# Side-chain replacements in a nanobody directed at PqqD

The target is bacterial coenzyme PQQ synthesis protein D (PqqD).

Target sequence: MKILKQLSKRKIVDDVILVPIGDTSLKLKGLITLNETGEFLWDRLPDAKDAAELADALAAEYEVDLKDALADVESFLSGLRELAII

Starting nanobody (VHH), numbered sequentially along the chain: EVQLLESGGGEVQPGGSLRLSCAASGFTFSSYSMSWYRQAPGKQREWVSYISARGGTAYAESVKGRFTISRDNAKNTLYLQMSSLRAEDTAVYYCAKITTPFEYPGFEYLEPVWGQGTLVTVKP

This is the structural model for those sequences.
């Protein structure tokens, strides 16, 4: 899936943050913090074909039902779309 | 009312040092993450450094190793120690309070509230 904004990931102590860089600073003034699930999905987002691939990966890693994993992935992606990151 | 007042800017030679301060009021300073941003003439405002409420820090690659962010919660003050300054560091520097997050599944979006800025000029 295509990431439309330039964001740089930083790990600090217990926080994982995404920082807008380059042209992104014009449109997205704030910072993003990722929780564990969010970081897992974020790291795989560029290489994933669709939400189903992300859900398969999430379900396998965290031993959760695929239906629940897909719902979580779609909610995560919806949030990113709301901020025009994807 | 949130108030952020930057100071310590000025003119400096390449290789020099400056320490910026940001006096904060109108909120519980120790409970919020803080950041420094900068805006060079004709450019977009860009992130420089971040410090969490718990003291964790992060830096833009362009300033890593040269700038140090710190906070004094007893004085409600954010600092940016700048060293090995270069001409490309010339900018208005802004203190930023990171607001209450907008929560999304898997992440939070943290919008800043800005100070008025302090000008740093590094002569070429």
């Amino acid at each position: 899936m295509k990431i439309l904004k330039q964001l740089s990931k930083r790990k600090i102590v217990d926080d994982v943050i995404l920082v807008p860089i380059g042209d992104t600073s014009l449109k997205l003034k704030g910072l993003i913090t990722l929780n564990e699930t969010g970081e897992f999905l974020w790291d795989r987002l560029p290489d994933a074909k669709d939400a189903a691939e992300l859900a398969d990966a999430l379900a396998a890693e965290y031993e959760v039902d695929l239906k629940d994993a897909l719902a979580d992935v779609e909610s995560f992606l919806s949030g990113l779309r709301e901020l025009a990151i994807i | 009312e949130v108030q952020l007042l930057e100071s310590g800017g000025g003119e400096v030679q390449p290789g020099g040092s400056l320490r910026l301060s940001c006096a904060a009021s109108g909120f519980t300073f120790s409970s919020y993450s803080m950041s420094w941003y900068r805006q060079a003439p004709g450019k977009q405002r860009e992130w420089v450094s971040y410090i969490s409420a718990r003291g964790g820090t992060a830096y833009a690659e362009s300033v890593k190793g040269r700038f140090t962010i710190s906070r004094d919660n007893a004085k409600n003050t954010l600092y940016l120690q700048m060293s090995s300054l270069r001409a490309e560091d010339t900018a208005v520097y802004y203190c930023a309070k990171i607001t209450t997050p907008f929560e999304y599944p898997g992440f939070e979006y943290l919008e800043p509230v800005w100070g008025q800025g302090t000008l740093v000029t590094v002569k070429p």

All structures and outcomes described here come from computation, and none has been measured in an experiment.

## Step 1: Tryptophan in place of Tyr50

The variant with tryptophan in place of Tyr50 is predicted to behave as a poorer binder than the starting design, the initial incumbent. Tyr50, in the binder's CDR2, rests against target Ile12, Ile17 and Leu31. The variant cannot be placed reliably, so its contacts are unknown, but the larger indole may fit this aliphatic patch less well than a single ring. Tyrosine stays.

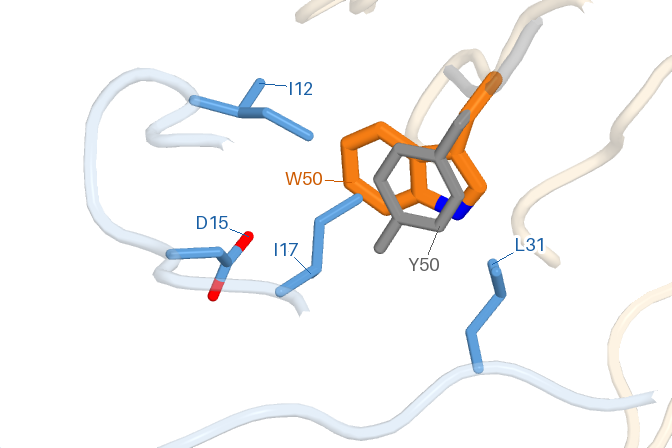
Tryptophan (orange) in place of Tyr50 (gray), with target Ile12, Asp15, Ile17 and Leu31 in blue. In every panel, a dashed line is a polar contact in that particular model; the discussion ignores those that don't recur across predictions.

## Step 2: Threonine, glutamine and valine in place of Phe107, Glu108 and Tyr109

With threonine in place of Phe107, glutamine in place of Glu108 and valine in place of Tyr109, predicted binding strength is far lower than for the incumbent. In the incumbent's CDR3, Phe107 lies among target Ile32, Leu34, Phe76, Gly79, Leu80 and Leu83, while Glu108 pairs its backbone with that of target Thr33. Binder Tyr109 covers target Leu28, Gly30 and Leu83 and hydrogen-bonds to the Gly30 backbone.

The variant has no dependable bound structure and is set aside. Exchanging aromatic rings for short, branched side chains probably sacrifices much nonpolar packing, although this step cannot apportion the loss.

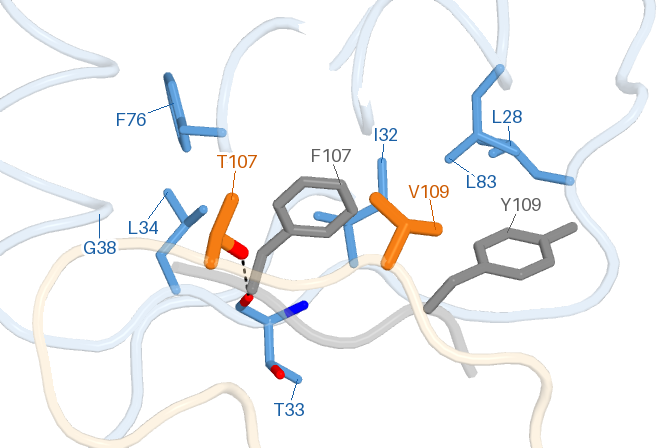
Threonine in place of Phe107 and valine in place of Tyr109, with target Leu28, Ile32, Thr33, Leu34, Gly38, Phe76 and Leu83.

## Step 3: Serine in place of Pro105

Against the incumbent, serine in place of Pro105 is computed to be about equivalent. This CDR3 proline touches Ser75 on a target helix. Serine keeps that contact and adds a hydrogen bond to the backbone of target Asp72, while binder Leu110 loses its packing against target Leu31. The gain and loss may offset each other, and the incumbent stands.

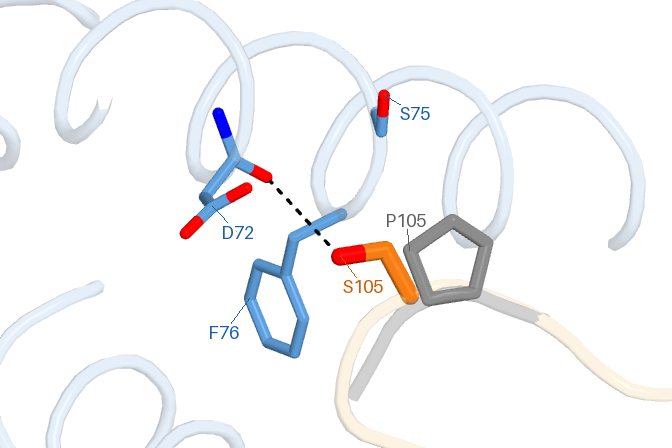
Serine in place of Pro105, with target Asp72, Ser75 and Phe76.

## Step 4: Tyrosine in place of Phe107

The variant with tyrosine in place of Phe107 is modelled as a severely compromised binder. Only a hydroxyl is added, yet no trustworthy arrangement of the complex emerges. The phenylalanine sits in a hydrophobic pocket between a target strand and helix, which plausibly offers neither room nor a hydrogen-bonding partner for that hydroxyl. Phenylalanine is retained.

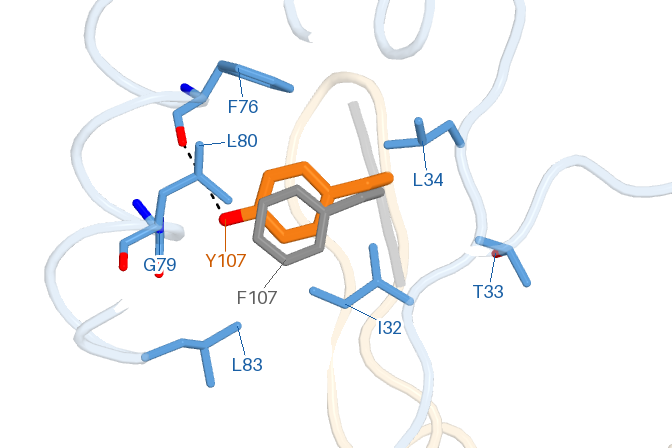
Tyrosine in place of Phe107, with target Ile32, Thr33, Leu34, Phe76, Gly79, Leu80 and Leu83.

## Step 5: Serine in place of Tyr109

Expected binding strength with serine in place of Tyr109 falls far below the incumbent's. How the variant would sit is uncertain. Serine keeps a hydroxyl, but is probably too short to reach the backbone of target Gly30 or to span target Leu28 and Leu83 as the ring does. The replacement is dropped.

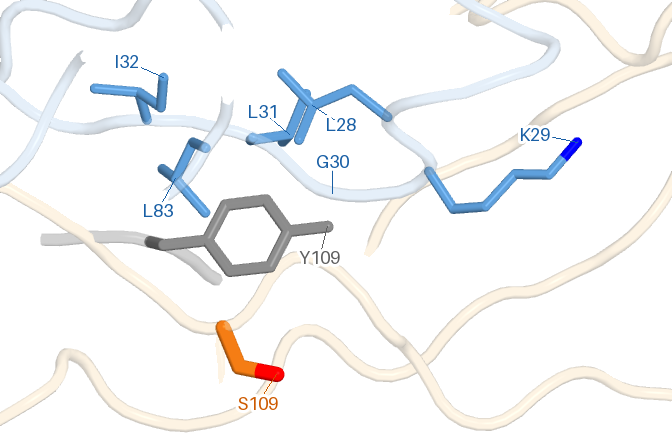
Serine in place of Tyr109, laid onto the earlier design's pose, with target Leu28, Lys29, Gly30, Leu31, Ile32 and Leu83.

## Step 6: Aspartate in place of Ser31

Compared with the incumbent, aspartate in place of Ser31 gives much the same predicted binding. Neither residue at this CDR1 position makes lasting contact with PqqD, which may be why the added charge is tolerated. Binder Leu110 again loses its packing against target Leu31, without evident cost. Serine remains.

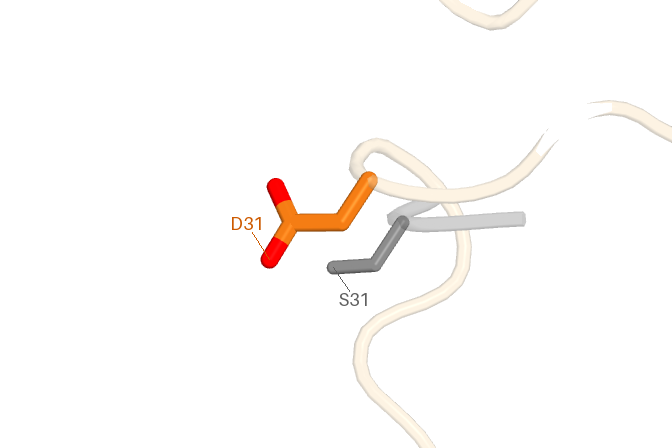
Aspartate in place of Ser31, with no target residue near enough to be drawn.

## Step 7: Phenylalanine in place of Tyr104

The variant with phenylalanine in place of Tyr104 is predicted to behave much like the incumbent. Tyr104, in CDR3, lies along Gly79, Glu82 and Leu83 of the target helix and hydrogen-bonds to Glu82. Phenylalanine preserves this packing without the bond, and binder Leu110 no longer rests against target Leu31. The ring thus appears to matter more than its hydroxyl. The incumbent is unchanged.

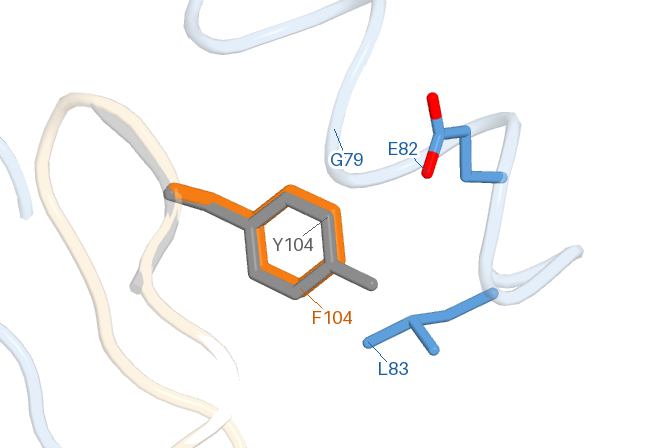
Phenylalanine in place of Tyr104, with target Gly79, Glu82 and Leu83.

## Step 8: Serine, tryptophan and arginine in place of Arg54, Tyr104 and Pro112

With serine in place of Arg54, tryptophan in place of Tyr104 and arginine in place of Pro112, computed binding strength is much lower than for the incumbent. Beforehand, Arg54 in CDR2 has no persistent target contact, Tyr104 lies on the helix, and Pro112 in CDR3 touches target Lys29. The new contacts cannot be established. Tryptophan might crowd the helix, or arginine might repel the lysine, but neither effect is isolated. All three replacements are discarded.

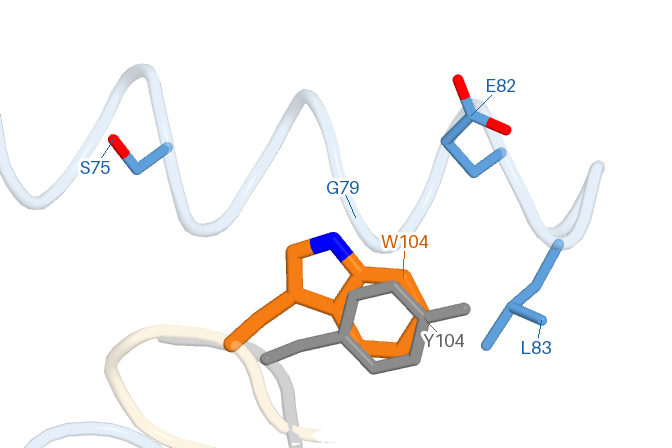
Tryptophan in place of Tyr104, with target Ser75, Gly79, Glu82 and Leu83.

## Step 9: Arginine in place of Tyr104

Relative to the incumbent, arginine in place of Tyr104 is predicted to bind more weakly. Arginine could in principle pair with target Glu82, but there is no reliable structure to support such a bridge. Since phenylalanine is tolerated here, the likely loss is the flat ring over target Gly79 and Leu83. Tyrosine is kept.

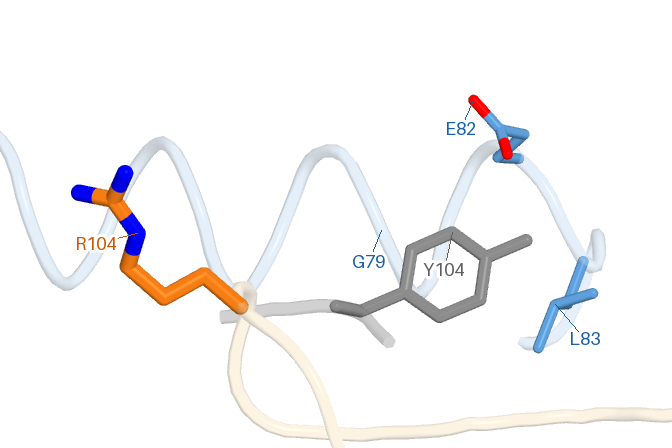
Arginine in place of Tyr104, laid onto the earlier design's pose, with target Gly79, Glu82 and Leu83.

## Step 10: Valine in place of Phe107

The variant with valine in place of Phe107 is modelled as a compromised binder and is not adopted. Its placement is unresolved, but valine, though nonpolar, presumably leaves much of the phenylalanine's pocket empty. Together with the tyrosine result, this suggests that the pocket selects for both size and hydrophobicity.

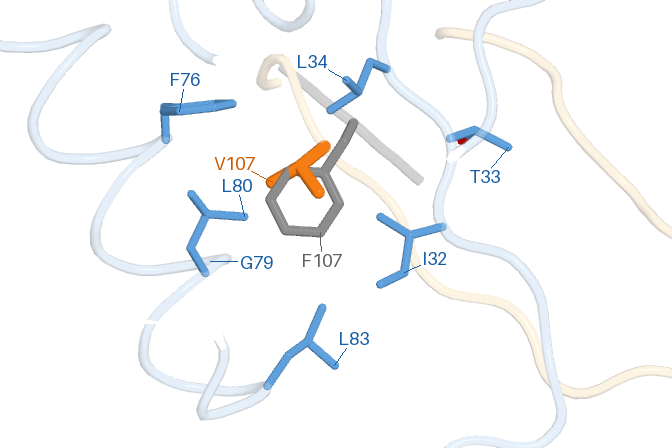
Valine in place of Phe107, with target Ile32, Thr33, Leu34, Phe76, Gly79, Leu80 and Leu83.

## Step 11: Asparagine, alanine and histidine in place of Ser35, Ser52 and Tyr104

With asparagine in place of Ser35, alanine in place of Ser52 and histidine in place of Tyr104, predicted binding strength is far below the incumbent's. Ser35 in CDR1 only grazes target Leu31, as Ser52 in CDR2 does target Asp15. The variant yields no credible bound geometry. A smaller, more polar ring at position 104 may suit the helix poorly, but either serine replacement could also contribute. None is carried forward.

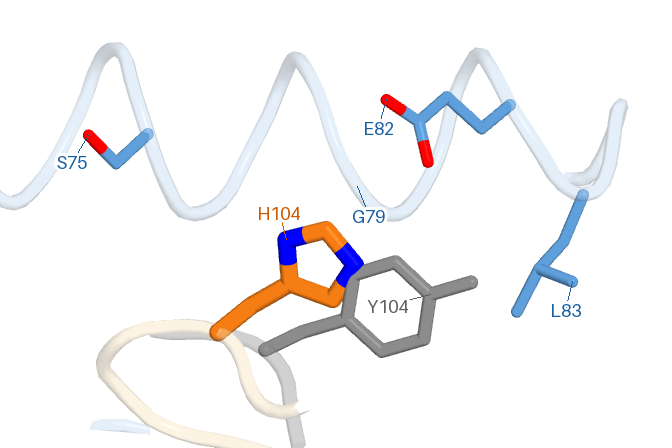
Histidine in place of Tyr104, with target Ser75, Gly79, Glu82 and Leu83.

## Step 12: Glutamate in place of Ser52

Against the incumbent, glutamate in place of Ser52 is computed to bind far more strongly, and this variant becomes the incumbent. Where serine scarcely reaches target Asp15, glutamate extends along the target loop of Ile12, Val13, Asp14 and Asp15, hydrogen-bonding to the backbone of both aspartates.

Charge alone would argue against putting a carboxylate beside these acidic residues. Backbone amides are good donors to a carboxylate, however, and these bonds and the added packing apparently outweigh the repulsion. The gain comes even though binder Tyr37 loses its hydrogen bond to the backbone of target Lys29, and binder Pro112 its contact with the same lysine.

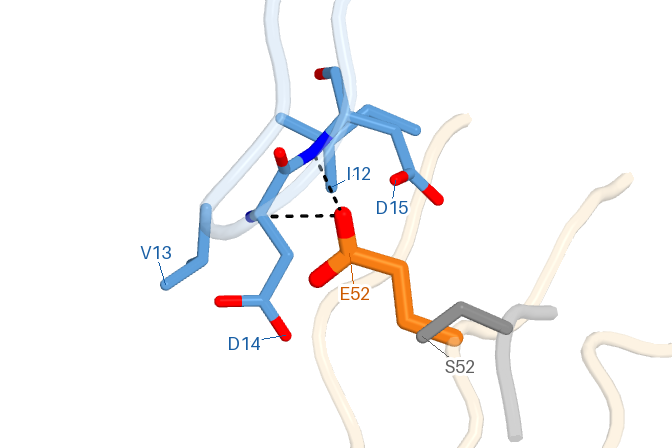
Glutamate in place of Ser52, with target Ile12, Val13, Asp14 and Asp15.

## Step 13: Glutamine in place of Gly106

The variant with glutamine in place of Gly106 is predicted to behave as a poorer binder than the new incumbent. Glutamine keeps this CDR3 glycine's backbone hydrogen bond with target Asn35, adds packing against target Asn35 and Gly38, and hydrogen-bonds to target Thr37. Binder Pro112 also regains target Lys29, but binder Tyr104 loses its packing against target Glu82 and Leu83. Accommodating a side chain may shift the loop at a cost that the new contacts do not repay. Glycine stays.

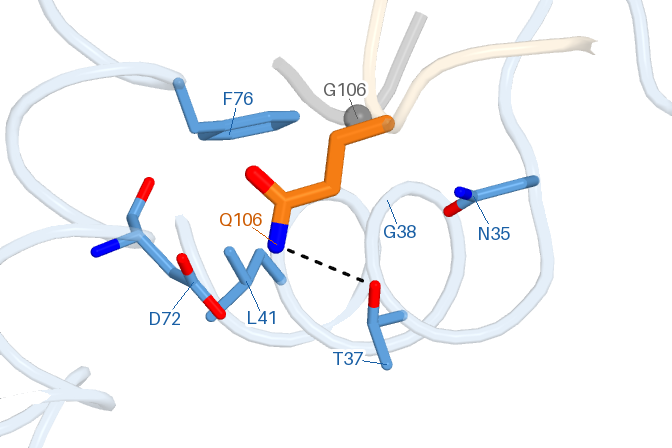
Glutamine in place of Gly106, with target Asn35, Thr37, Gly38, Leu41, Asp72 and Phe76.

## Step 14: Histidine in place of Pro105

Modelled binding strength with histidine in place of Pro105 is roughly level with the incumbent's. Histidine retains the contact with target Ser75, and both touches and hydrogen-bonds to target Asp72. As with serine, an extra polar bond brings no clear benefit, perhaps because it merely replaces bonds to water. The incumbent holds.

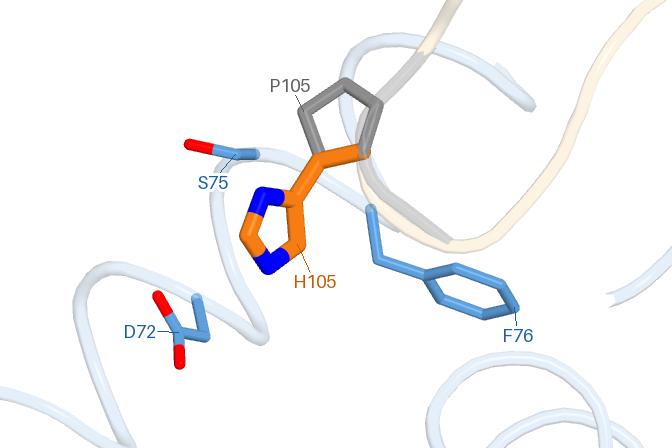
Histidine in place of Pro105, with target Asp72, Ser75 and Phe76.

## Step 15: Valine, threonine and histidine in place of Thr100, Glu103 and Pro105

Compared with the incumbent, valine in place of Thr100, threonine in place of Glu103 and histidine in place of Pro105 together give stronger predicted binding. All three CDR3 replacements are carried forward. Positions 100 and 103 have no sustained target contact before or after. His105 touches target Asp72 as well as Ser75, and the binder's framework Trp47 gains contact with target Leu31.

Histidine alone is neutral, so the other replacements or the combination seem to matter. The contacts do not establish how.

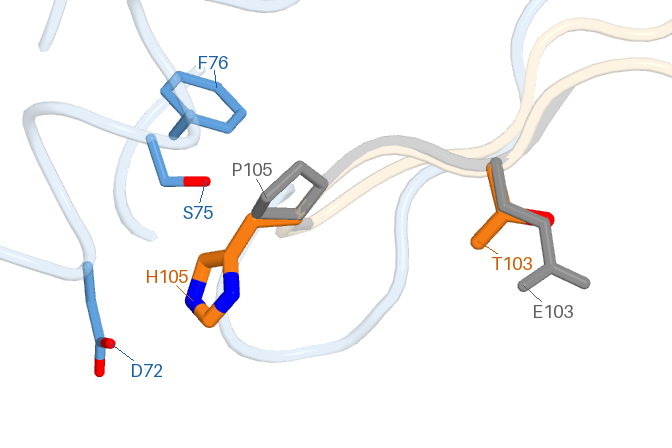
Histidine in place of Pro105 and threonine in place of Glu103, with target Asp72, Ser75 and Phe76.

## Step 16: Leucine in place of Glu108

The variant with leucine in place of Glu108 is expected to be a much poorer binder than the incumbent. At this stage Glu108 hydrogen-bonds to target Thr33 through both backbone and side chain. Leucine keeps only the backbone pairing, and binder Tyr104 loses contact with target Leu83. A branched, nonpolar side chain may suit this polar spot badly, though the lost contacts need not explain so large a drop. Glutamate is retained.

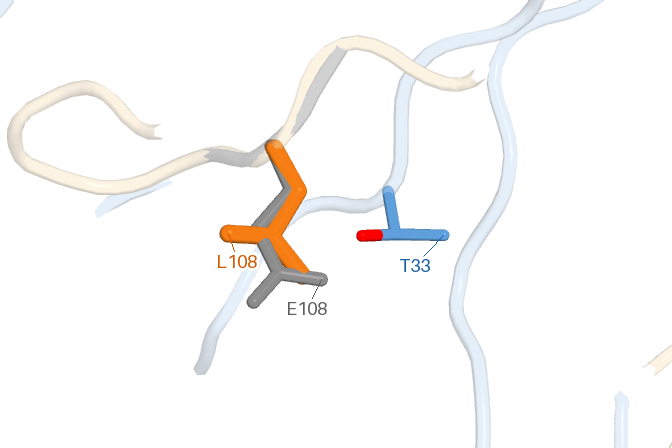
Leucine in place of Glu108, with target Thr33.

## Step 17: Glycine in place of Pro101

Predicted binding strength with glycine in place of Pro101 is higher than for the incumbent, and the replacement is adopted. Neither residue at this CDR3 position consistently touches PqqD. Binder Trp47 loses target Leu31, and binder Glu108 loses its side-chain bond to target Thr33, so that bond appears dispensable. The contacts do not explain the gain; possibly glycine lets the loop settle with less strain.

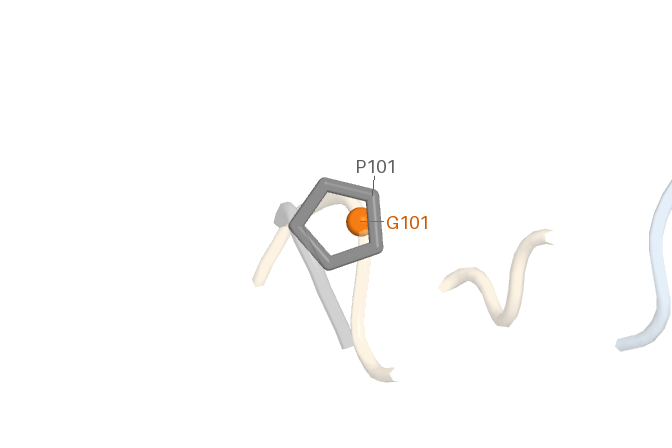
Glycine in place of Pro101, with no target residue near enough to be drawn.

## The resulting design

The best design of the series has glutamate in place of Ser52, valine in place of Thr100, glycine in place of Pro101, threonine in place of Glu103 and histidine in place of Pro105. It is predicted to bind far better than the starting nanobody.

Final sequence: EVQLLESGGGEVQPGGSLRLSCAASGFTFSSYSMSWYRQAPGKQREWVSYIEARGGTAYAESVKGRFTISRDNAKNTLYLQMSSLRAEDTAVYYCAKITVGFTYHGFEYLEPVWGQGTLVTVKP

In its confidently modelled interface, binder Glu52 hydrogen-bonds to the backbone of target Val13, Asp14 and Asp15. Nearby, binder Arg54 forms a salt bridge with Asp14 and binder Tyr50 hydrogen-bonds to Asp15. Binder Ala58 and Tyr59 meet target Arg10, while framework Gln44 and Trp47 engage target Lys29 and Val19, respectively.

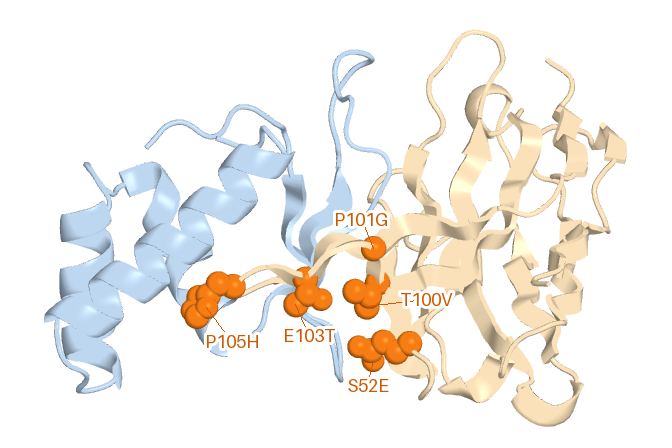
The whole final complex, with the target pale blue, the binder pale orange and the side chains that differ from the start as orange spheres.

## What PqqD wants from a binder

The predictions favor a CDR3 whose backbone at positions 106, 108 and 110 pairs with target Asn35, Thr33 and Leu31, with aromatic side chains alongside. They prefer phenylalanine at 107 for the hydrophobic pocket, tyrosine at 109, and either tyrosine or phenylalanine at 104 against the helix. Glycine is favored at 106 and glutamate at 108. Position 105 accepts proline, serine or histidine, and glycine at 101 appears to help indirectly. In CDR2, the preference is for tyrosine at 50 on the aliphatic patch and glutamate at 52, long enough to reach the backbone of the target's acidic loop.

The same predictions argue against shrinking or hydroxylating binder Phe107 and against removing the ring of Tyr109. They also disfavor tryptophan at 50, arginine at 104, leucine at 108 and glutamine at 106, where added contacts come with poorer packing of the neighboring aromatic ring.